User: The target is a UBN2_3 domain-containing protein from asterids, possibly just one domain of it.

Target sequence: MASRAPCTFNIGNQTSTIETLTGTNFKRWKEDIGIQLGLMDLDIVLRKDEFPKPTEQSSIDEKAKYEKWKRVNCLCLMIIKRSISHNLIGALPEIEKAKKFFDDIAEKYQVI

Starting binder: SVDDLPTSFPGVSPDYIRRVRALARESFRILKRLAREDFPAAGITDEGALQREIRRIERAIYRRGLGFYRAYAAAQ

In silico complex, binder last:
């Protein structure tokens, strides 16, 4: 059912201060993206798991926290994807969670 | 931008300062585009809440940038 990502943005438009991720600049890319996400107060979504999906029994507060997580996750994903070359994006699976997306990139490009 | 970070800071190299300032400027450009173009075009639910989050982030960039300077200086 809801496998469609809520963050459908134009990935090919690149005007970035961060060097585009390639196979040889992972350490520098990770440092730069970490600073950018930290400046934008978006880095927490990379450290914490998804806030639990609400049910009808969830409190108003729990529903609001999940909606905030979704917004921060969406922004974070968009930022990370803008920093990755078009060719590398095509080689990566579609992933809705910024934390998993980032962790998968780190695992793939950490020179192992 | 009104949120420019200091151009010098004790214990922080000029290169790191330039790097953090450049990334902060880029962050403002990204946020403006998201709020103006990308969210409306994507039809994202609760656009108002997303715009409020973006404004919160804009106000925080200066404070967070000083935090990066302080962390760099402390690590030296």
């Amino acid at each position: 059912m809801a496998s469609r990502a809520p963050c459908t943005f134009n990935i090919g438009n690149q005007t970035s201060t961060i060097e585009t991720l390639t196979g040889t600049n992972f350490k520098r890319w990770k440092e730069d993206i970490g600073i950018q996400l930290g400046l934008m107060d978006l880095d927490i979504v990379l450290r914490k798991d998804e806030f639990p999906k609400p049910t009808e029994q969830s409190s108003i507060d729990e529903k609001a926290k999940y909606e905030k997580w979704k917004r921060v996750n969406c922004l974070c994903l968009m930022i990370i994807k803008r920093s990755i070359s078009h060719n590398l994006i095509g080689a990566l699976p579609e992933i809705e969670k910024a934390k998993k997306f980032f962790d998968d990139i780190a695992e793939k490009y950490q020179v192992i | 931008s009104v949120d420019d970070l200091p151009t010098s800071f004790p214990g922080v190299s000029p290169d790191y300062i330039r790097r953090v300032r450049a990334l902060a400027r880029e962050s403002f450009r990204i946020l403006k585009r998201l709020a103006r173009e990308d969210f409306p075009a994507a039809g994202i639910t609760d656009e108002g809440a997303l715009q409020r989050e973006i404004r919160r982030i804009e106000r925080a960039i200066y404070r967070r940038g000083l935090g990066f300077y302080r962390a760099y200086a402390a690590a030296q």

All structures and binding effects here are computed, not measured.

Are glutamine in place of the binder's Ser27, tyrosine in place of Arg33 and isoleucine in place of Arg64 likely to make it stickier toward the target?

Reply: No, likely much less sticky. Arg64, on the binder's second helix, forms salt bridges with target Asp41 and Asp43 and a hydrogen bond to the Gly38 backbone. Isoleucine can do neither and only rests against target Leu39. On the first helix, Gln27 adds contact with Leu39 and Tyr33 meets target Gly12, but the binder shifts and loses packing against target Arg71 and Leu75. The starting design remains the current lead.

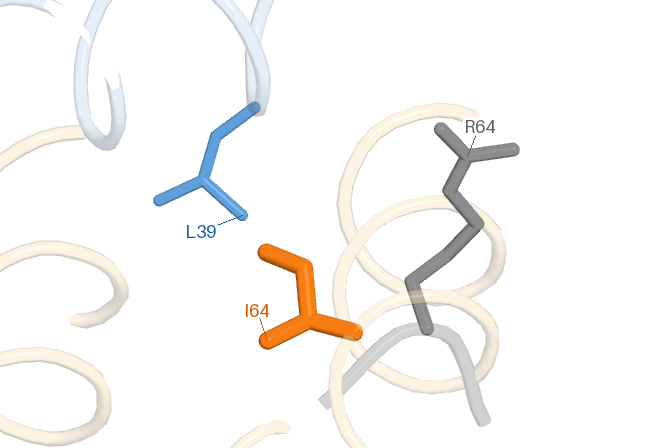
Isoleucine in place of Arg64 near target Leu39, with the old binder overlaid on the new pose, old side chains gray, new ones orange and target residues blue. Here and below, any dashes link polar atoms that lie close in one sampled model; the text counts only contacts that most of the models share.

User: In the model, do alanine in place of Ser27, tryptophan in place of Phe39 and leucine in place of Arg64 tighten or loosen the complex?

Reply: They loosen the modelled complex greatly, leaving no reliable placement for the binder. In the current lead, Ser27 sits against target Met40 and Phe39 against target Leu75. Removing the charge at 64 may matter again, but the three effects cannot be separated.

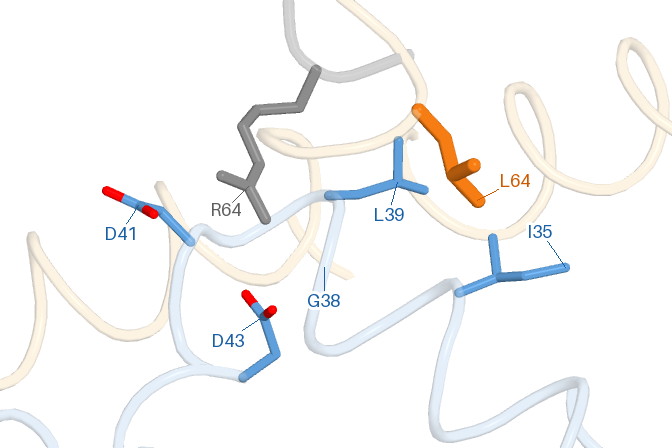
Leucine in place of Arg64, overlaid on the earlier pose beside target Gly38, Leu39, Asp41 and Asp43.

User: Tell me if glutamate in place of Leu34, with tryptophan in place of both Gly65 and Phe68, compromises predicted binding.

Reply: No, predicted binding is about the same, so the current lead stays. As the binder shifts, position 34 trades target Met78 for Phe9, Leu75 and a salt bridge to Arg71. Trp68 keeps target Ile35 but loses Phe68's contacts with Gly38 and Leu39, and position 65 still only grazes Leu39. Gains and losses may cancel.

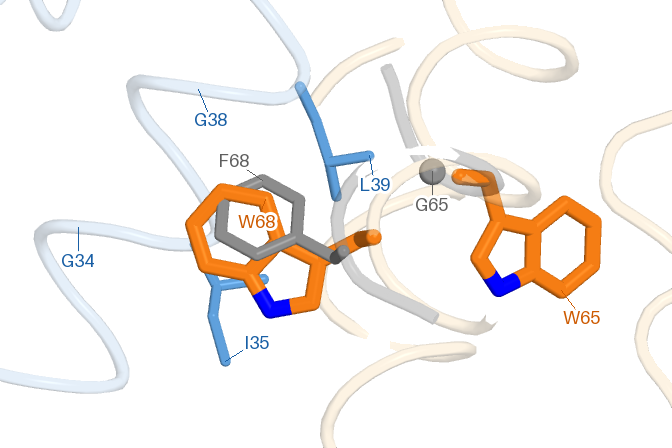
Tryptophans in place of Phe68 and Gly65, with target Gly34, Ile35, Gly38 and Leu39.

User: How would binding shift with alanine in place of both Val20 and Leu23, and valine in place of Ile61?

Reply: It is predicted to weaken sharply. Leu23, on the first helix, nestles against target Thr17, Ile18 and Ile35. The much shorter alanine touches Gln36 instead, and the binder moves. Positions 20 and 61 hardly reach the target before or after, so lost hydrophobic packing at 23 is the likeliest cause.

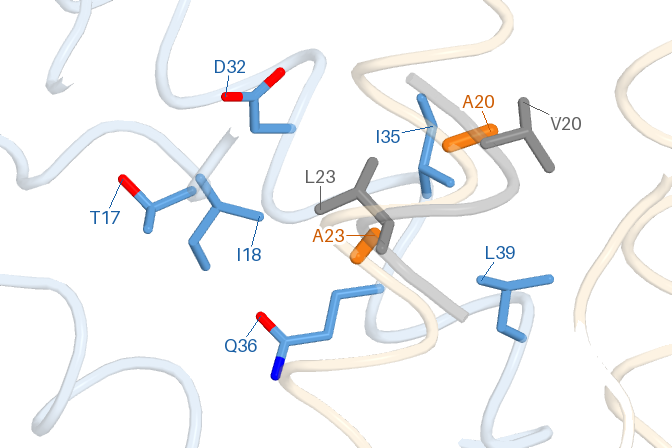
Alanines in place of Leu23 and Val20, with target Thr17, Ile18, Ile35, Gln36 and Leu39.

User: Describe the change in predicted affinity from leucine in place of Ala24, asparagine in place of Ser27 and tyrosine in place of Phe68.

Reply: Predicted affinity falls steeply, and the contacts do not show why. Asn27 retains target Met40 and adds hydrogen bonds to Gln36, Tyr68 keeps the packing of Phe68, and position 24 still just brushes target Leu39. Extra hydrogen bonds do not guarantee a better design.

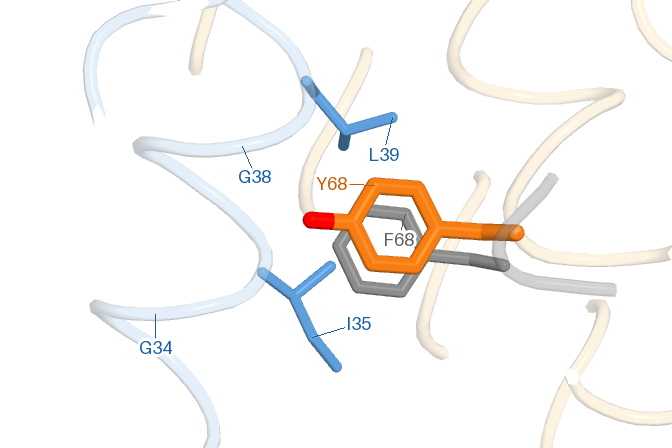
Tyrosine in place of Phe68, with target Gly34, Ile35, Gly38 and Leu39.

User: Are methionine in place of Tyr16, lysine in place of Ser27 and alanine in place of Arg56 likely to make the binder stickier?

Reply: No, likely far less sticky, and no dependable pose emerges. Alanine cannot reproduce Arg56's salt bridge to target Asp41, and lysine brings a long, charged side chain to a site beside hydrophobic Met40. Either could hurt, whereas Tyr16 has only a glancing contact with target Ile35 to lose.

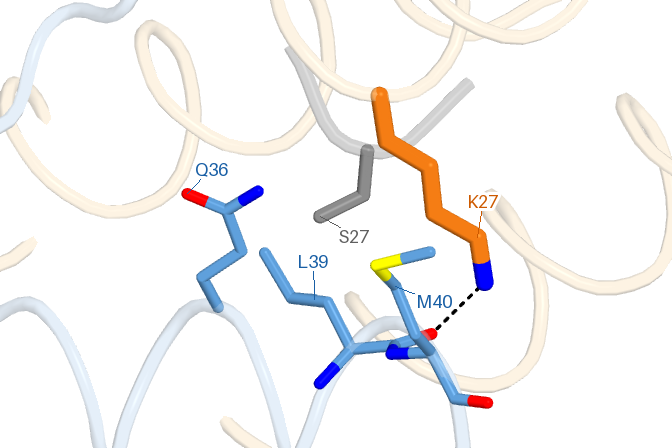
Lysine in place of Ser27, with target Gln36, Leu39 and Met40.

User: Do leucine in place of both Glu26 and Phe68, and valine in place of Ile61, tighten or loosen the modelled complex?

Reply: They loosen it in the model. Leu26 extends Glu26's contact with target Thr17 to Ile18 and Gln36, and position 61 stays marginal. Leu68, however, reaches only Leu39, where the phenyl ring also covers target Ile35 and Gly38. That smaller footprint may contribute.

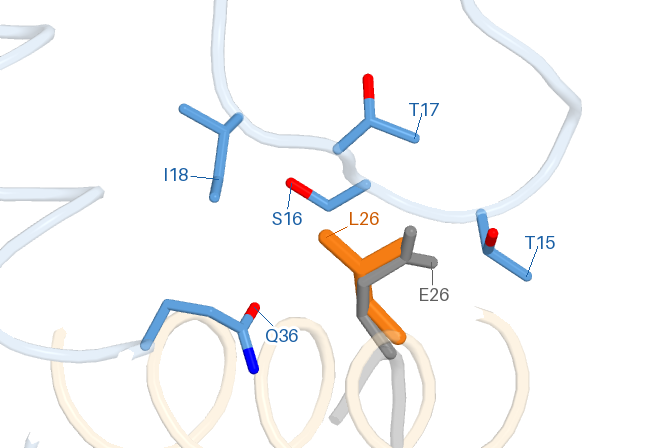
Leucine in place of Glu26, with target Thr15, Ser16, Thr17, Ile18 and Gln36.

User: Tell me if tryptophan in place of Ala49, serine in place of Ala60 and threonine in place of Ile61 compromise predicted binding.

Reply: They don't; predicted binding strengthens, and this design becomes the current lead. All three lie on the second helix. Trp49 spans target Arg71 and Leu75, where alanine meets only Arg71. Ser60 turns a faint contact with target Leu39 into a hydrogen bond to its backbone, while Thr61 remains peripheral. The larger ring and the new hydroxyl at 60 are both plausible contributors.

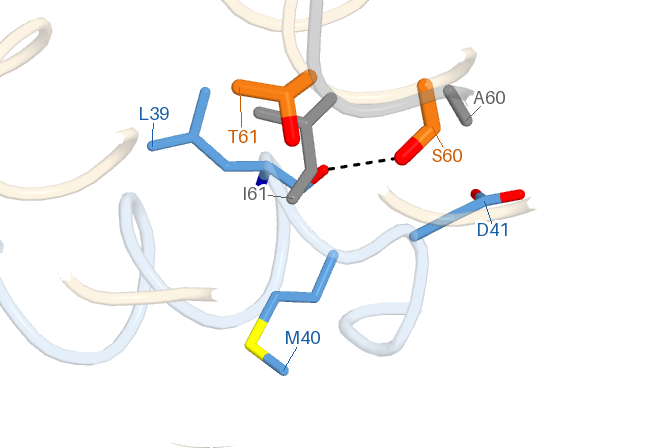
Serine in place of Ala60 and threonine in place of Ile61, with target Leu39, Met40 and Asp41.

User: How would binding shift with lysine in place of Glu26, valine in place of Ile57 and glutamate in place of Ser60?

Reply: It would likely weaken. In the current lead, Glu26 touches target Gln36 and pairs with Arg82. Lysine reverses the charge, loses both and lies against Ile18. Glu60 also gives up the hydrogen bond to target Leu39. Val57 sits more closely against target Met40, apparently without making up the difference.

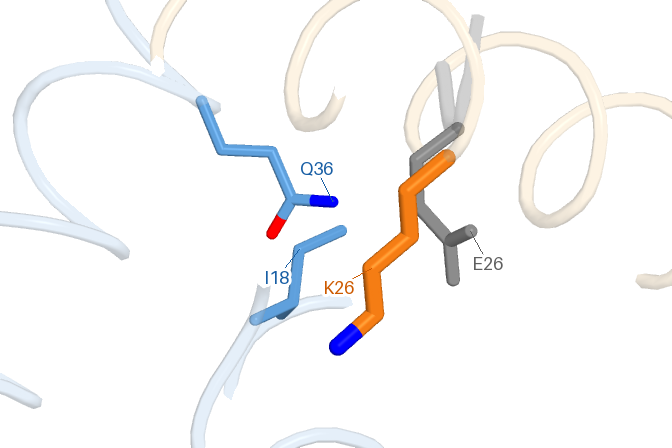
Lysine in place of Glu26 near target Ile18 and Gln36, with the old binder overlaid on the new pose.

User: Describe the change in predicted affinity from leucine in place of both Ala22 and Arg64, and serine in place of Phe68.

Reply: Predicted affinity falls. Leu64 touches target Leu39 and Asp41 but forms none of arginine's salt bridges or its backbone hydrogen bond. Ser68 scarcely reaches target Ile35, vacating the patch the ring covers, and position 22 still only skims target Thr17. The second helix probably loses both polar and hydrophobic grip.

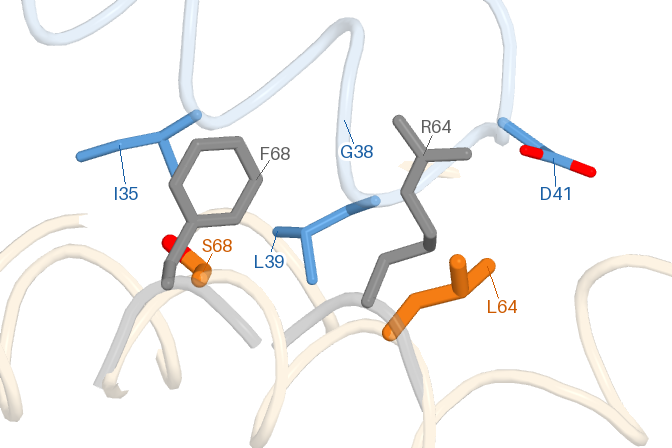
Leucine in place of Arg64 and serine in place of Phe68 near target Ile35, Gly38, Leu39 and Asp41, with the old binder overlaid.

User: Are tyrosine in place of Val20, asparagine in place of Leu23 and glutamine in place of Glu26 likely to make the binder stickier?

Reply: No, likely much less sticky. Tyr20 improves contact with target Ile35 and Leu39, but polar Asn23 keeps only Ile35 from leucine's site, losing Thr17, Ile18 and Gln36. Neutral Gln26 loses the salt bridge to target Arg82. Alongside the alanine design, this suggests that position 23 needs hydrophobic bulk.

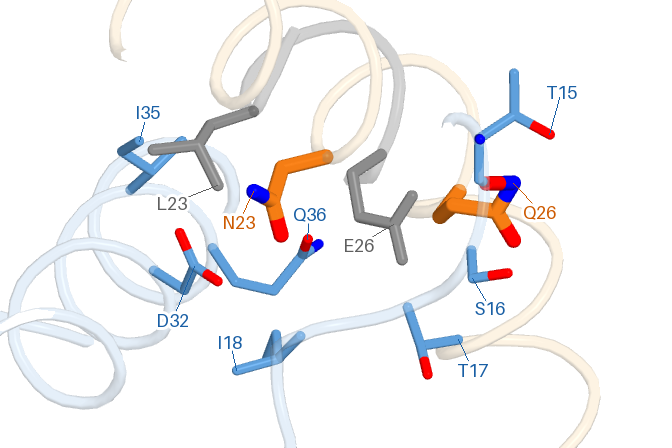
Asparagine in place of Leu23 and glutamine in place of Glu26, with target Ser16, Thr17, Ile18, Ile35 and Gln36.

User: Do phenylalanine in place of Tyr16, lysine in place of Arg64 and arginine in place of Tyr72 tighten or loosen the modelled complex?

Reply: They tighten it in the model, making this the current lead. Phe16 adds target Glu31 to its contact with Ile35, and Arg72 pairs with Glu31 where tyrosine has no stable contact. Lys64 loses target Asp43 but preserves the Asp41 salt bridge and the Gly38 hydrogen bond, so another positive residue seems acceptable there. The binder's Asp15 also pairs with target Arg28, although Ser60 loses its hydrogen bond.

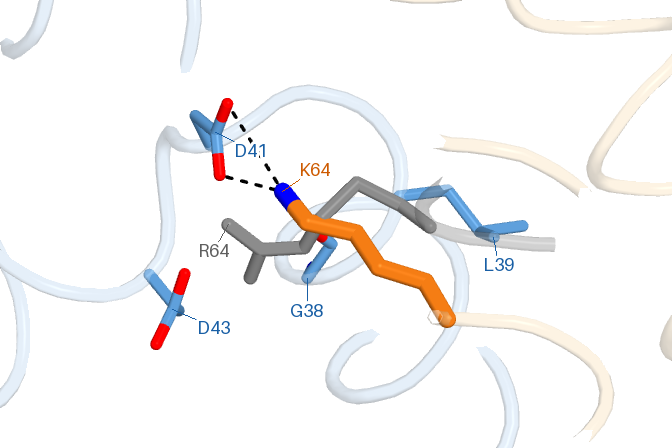
Lysine in place of Arg64, with target Gly38, Leu39, Asp41 and Asp43.

User: Tell me if serine in place of Phe9, glutamine in place of Glu37 and alanine in place of Trp49 compromise predicted binding.

Reply: No, predicted binding strengthens, and this design takes over as the current lead. Gln37, late in the first helix, hydrogen-bonds to the backbone of target Asn10, where glutamate has no lasting contact. The binder shifts, and Glu26 gains hydrogen bonds to target Thr17 and Gln36. The binder's loop position 9 stays out of contact. Ala49 gives up target Arg71 and Leu75, so the tryptophan appears dispensable in this pose.

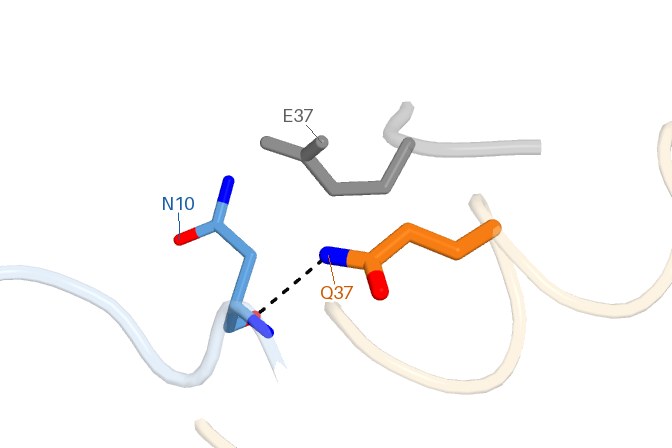
Glutamine in place of Glu37 near target Asn10, with the old binder overlaid on the new pose.

User: How would binding shift with alanine in place of Arg19, glutamate in place of Asp38 and valine in place of Lys64?

Reply: It would likely weaken drastically, with no trustworthy pose remaining. In the current lead, Arg19 pairs with target Glu31 and Asp32, Asp38 with Arg71, and Lys64 with Asp41. Glu38 keeps its charge, but alanine and valine cannot form salt bridges, making them the likelier causes.

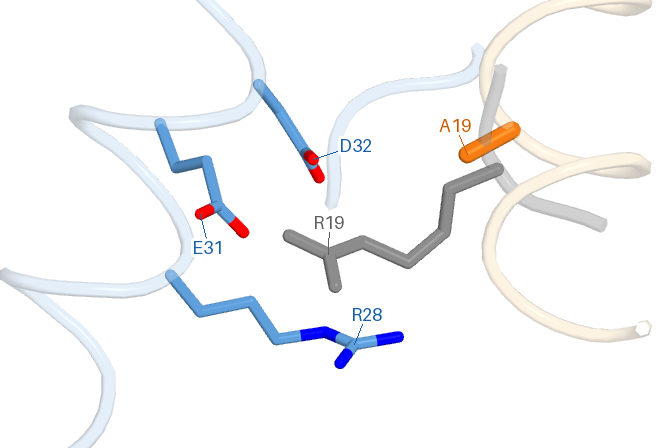
Alanine in place of Arg19, overlaid on the earlier pose beside target Arg28, Glu31 and Asp32.

User: Describe the change in predicted affinity from asparagine in place of Phe16, phenylalanine in place of Leu34 and lysine in place of Arg72.

Reply: Predicted affinity falls. Asn16 loses the ring's packing against target Glu31 and Ile35, and Lys72 no longer pairs with Glu31. Phe34 adds target Arg71 to leucine's contacts with Phe9 and Leu75, but the neighbouring Arg33 loses a hydrogen bond to target Asn10. The losses seem to outweigh the added packing.

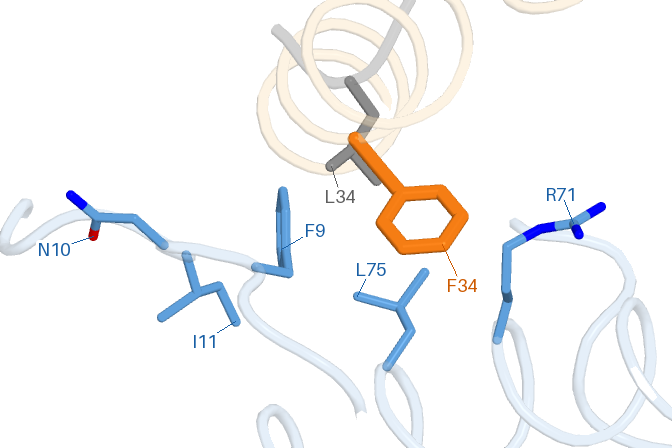
Phenylalanine in place of Leu34, with target Phe9, Asn10, Ile11, Arg71 and Leu75.

User: Are tyrosine in place of both Arg19 and Ile30, and histidine in place of Glu26, likely to make the binder stickier?

Reply: No, likely far less sticky. Tyr19 lies against target Thr17 and Ile35 but forfeits the salt bridges to Glu31 and Asp32. His26 holds none of glutamate's links to target Thr17, Gln36 and Arg82. As the binder shifts, position 30 leaves target Ile11 and Met40 for Leu75. Ring packing seems a poor exchange for these polar interactions.

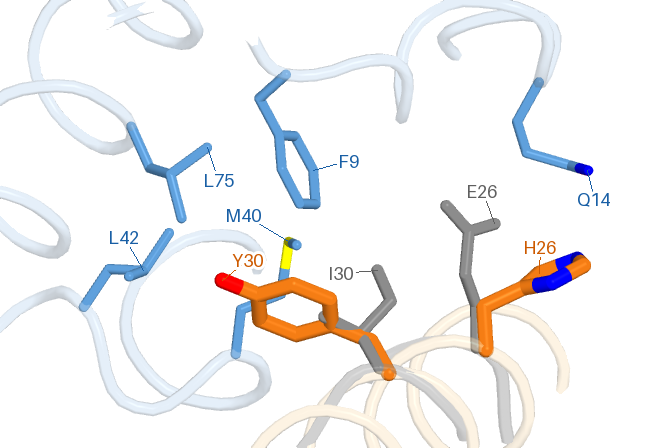
Histidine in place of Glu26 and tyrosine in place of Ile30 near target Phe9, Gln14, Met40 and Leu75, with the old binder overlaid.

User: Do tyrosine in place of both Phe16 and Arg72, and glutamate in place of Arg29, tighten or loosen the modelled complex?

Reply: Neither; the modelled complex is about as tight, and the current lead stays. Tyr16 preserves the packing against target Glu31 and Ile35. Tyr72 loses the Glu31 salt bridge, Glu29 loses arginine's hydrogen bond to target Gln14, and Arg33 loses its bonds to target Asn10. These interactions appear to matter little here.

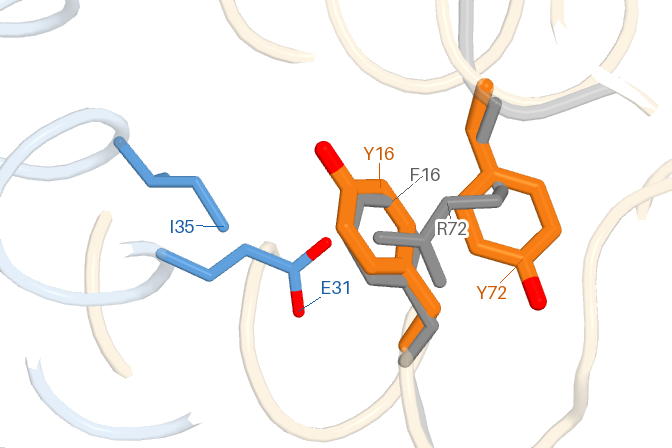
Tyrosines in place of Phe16 and Arg72, with target Glu31 and Ile35.

User: Which design comes out best?

Reply: The one that introduces Ser9 and Gln37 and restores Ala49, while carrying forward Phe16, Ser60, Thr61, Lys64 and Arg72. It is predicted to bind far better than the starting design, with a confidently modelled interface.

Its sequence: SVDDLPTSSPGVSPDFIRRVRALARESFRILKRLARQDFPAAGITDEGALQREIRRIERSTYRKGLGFYRARAAAQ

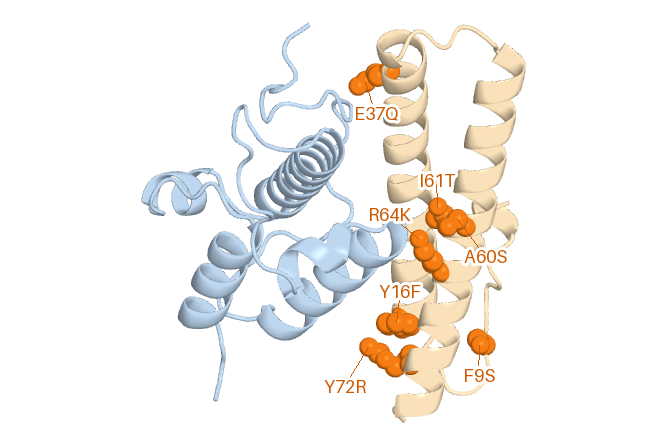
The final complex, with the target pale blue, the binder pale orange and side chains that differ from the start as orange spheres.

User: What does this target want from a binder?

Reply: The predictions favor a hydrophobic centre flanked by complementary charges, though substitutions come in groups and each position's role is inferred. The centre uses binder Leu23 against target Thr17, Ile18 and Ile35, an aromatic ring at 68 over Ile35, Gly38 and Leu39, and Ile30 against Ile11 and Met40. Phenylalanine is the safest choice at 68, while phenylalanine and tyrosine both suit 16. Serine is favored at 27, beside target Leu39 and Met40, since every design replacing it fares far worse.

Around that centre, the predictions favor binder Arg19 facing target Glu31 and Asp32, Glu26 engaging Thr17, Gln36 and Arg82, and lysine or arginine at 64 facing Asp41. Gln37 may help by reaching the target's Asn10 backbone, while positions 29, 49 and 72 look more forgiving. They disfavor small or polar residues at 23, small ones at 68, and removing the charge at 19, 26 or 64, even when the replacement adds packing.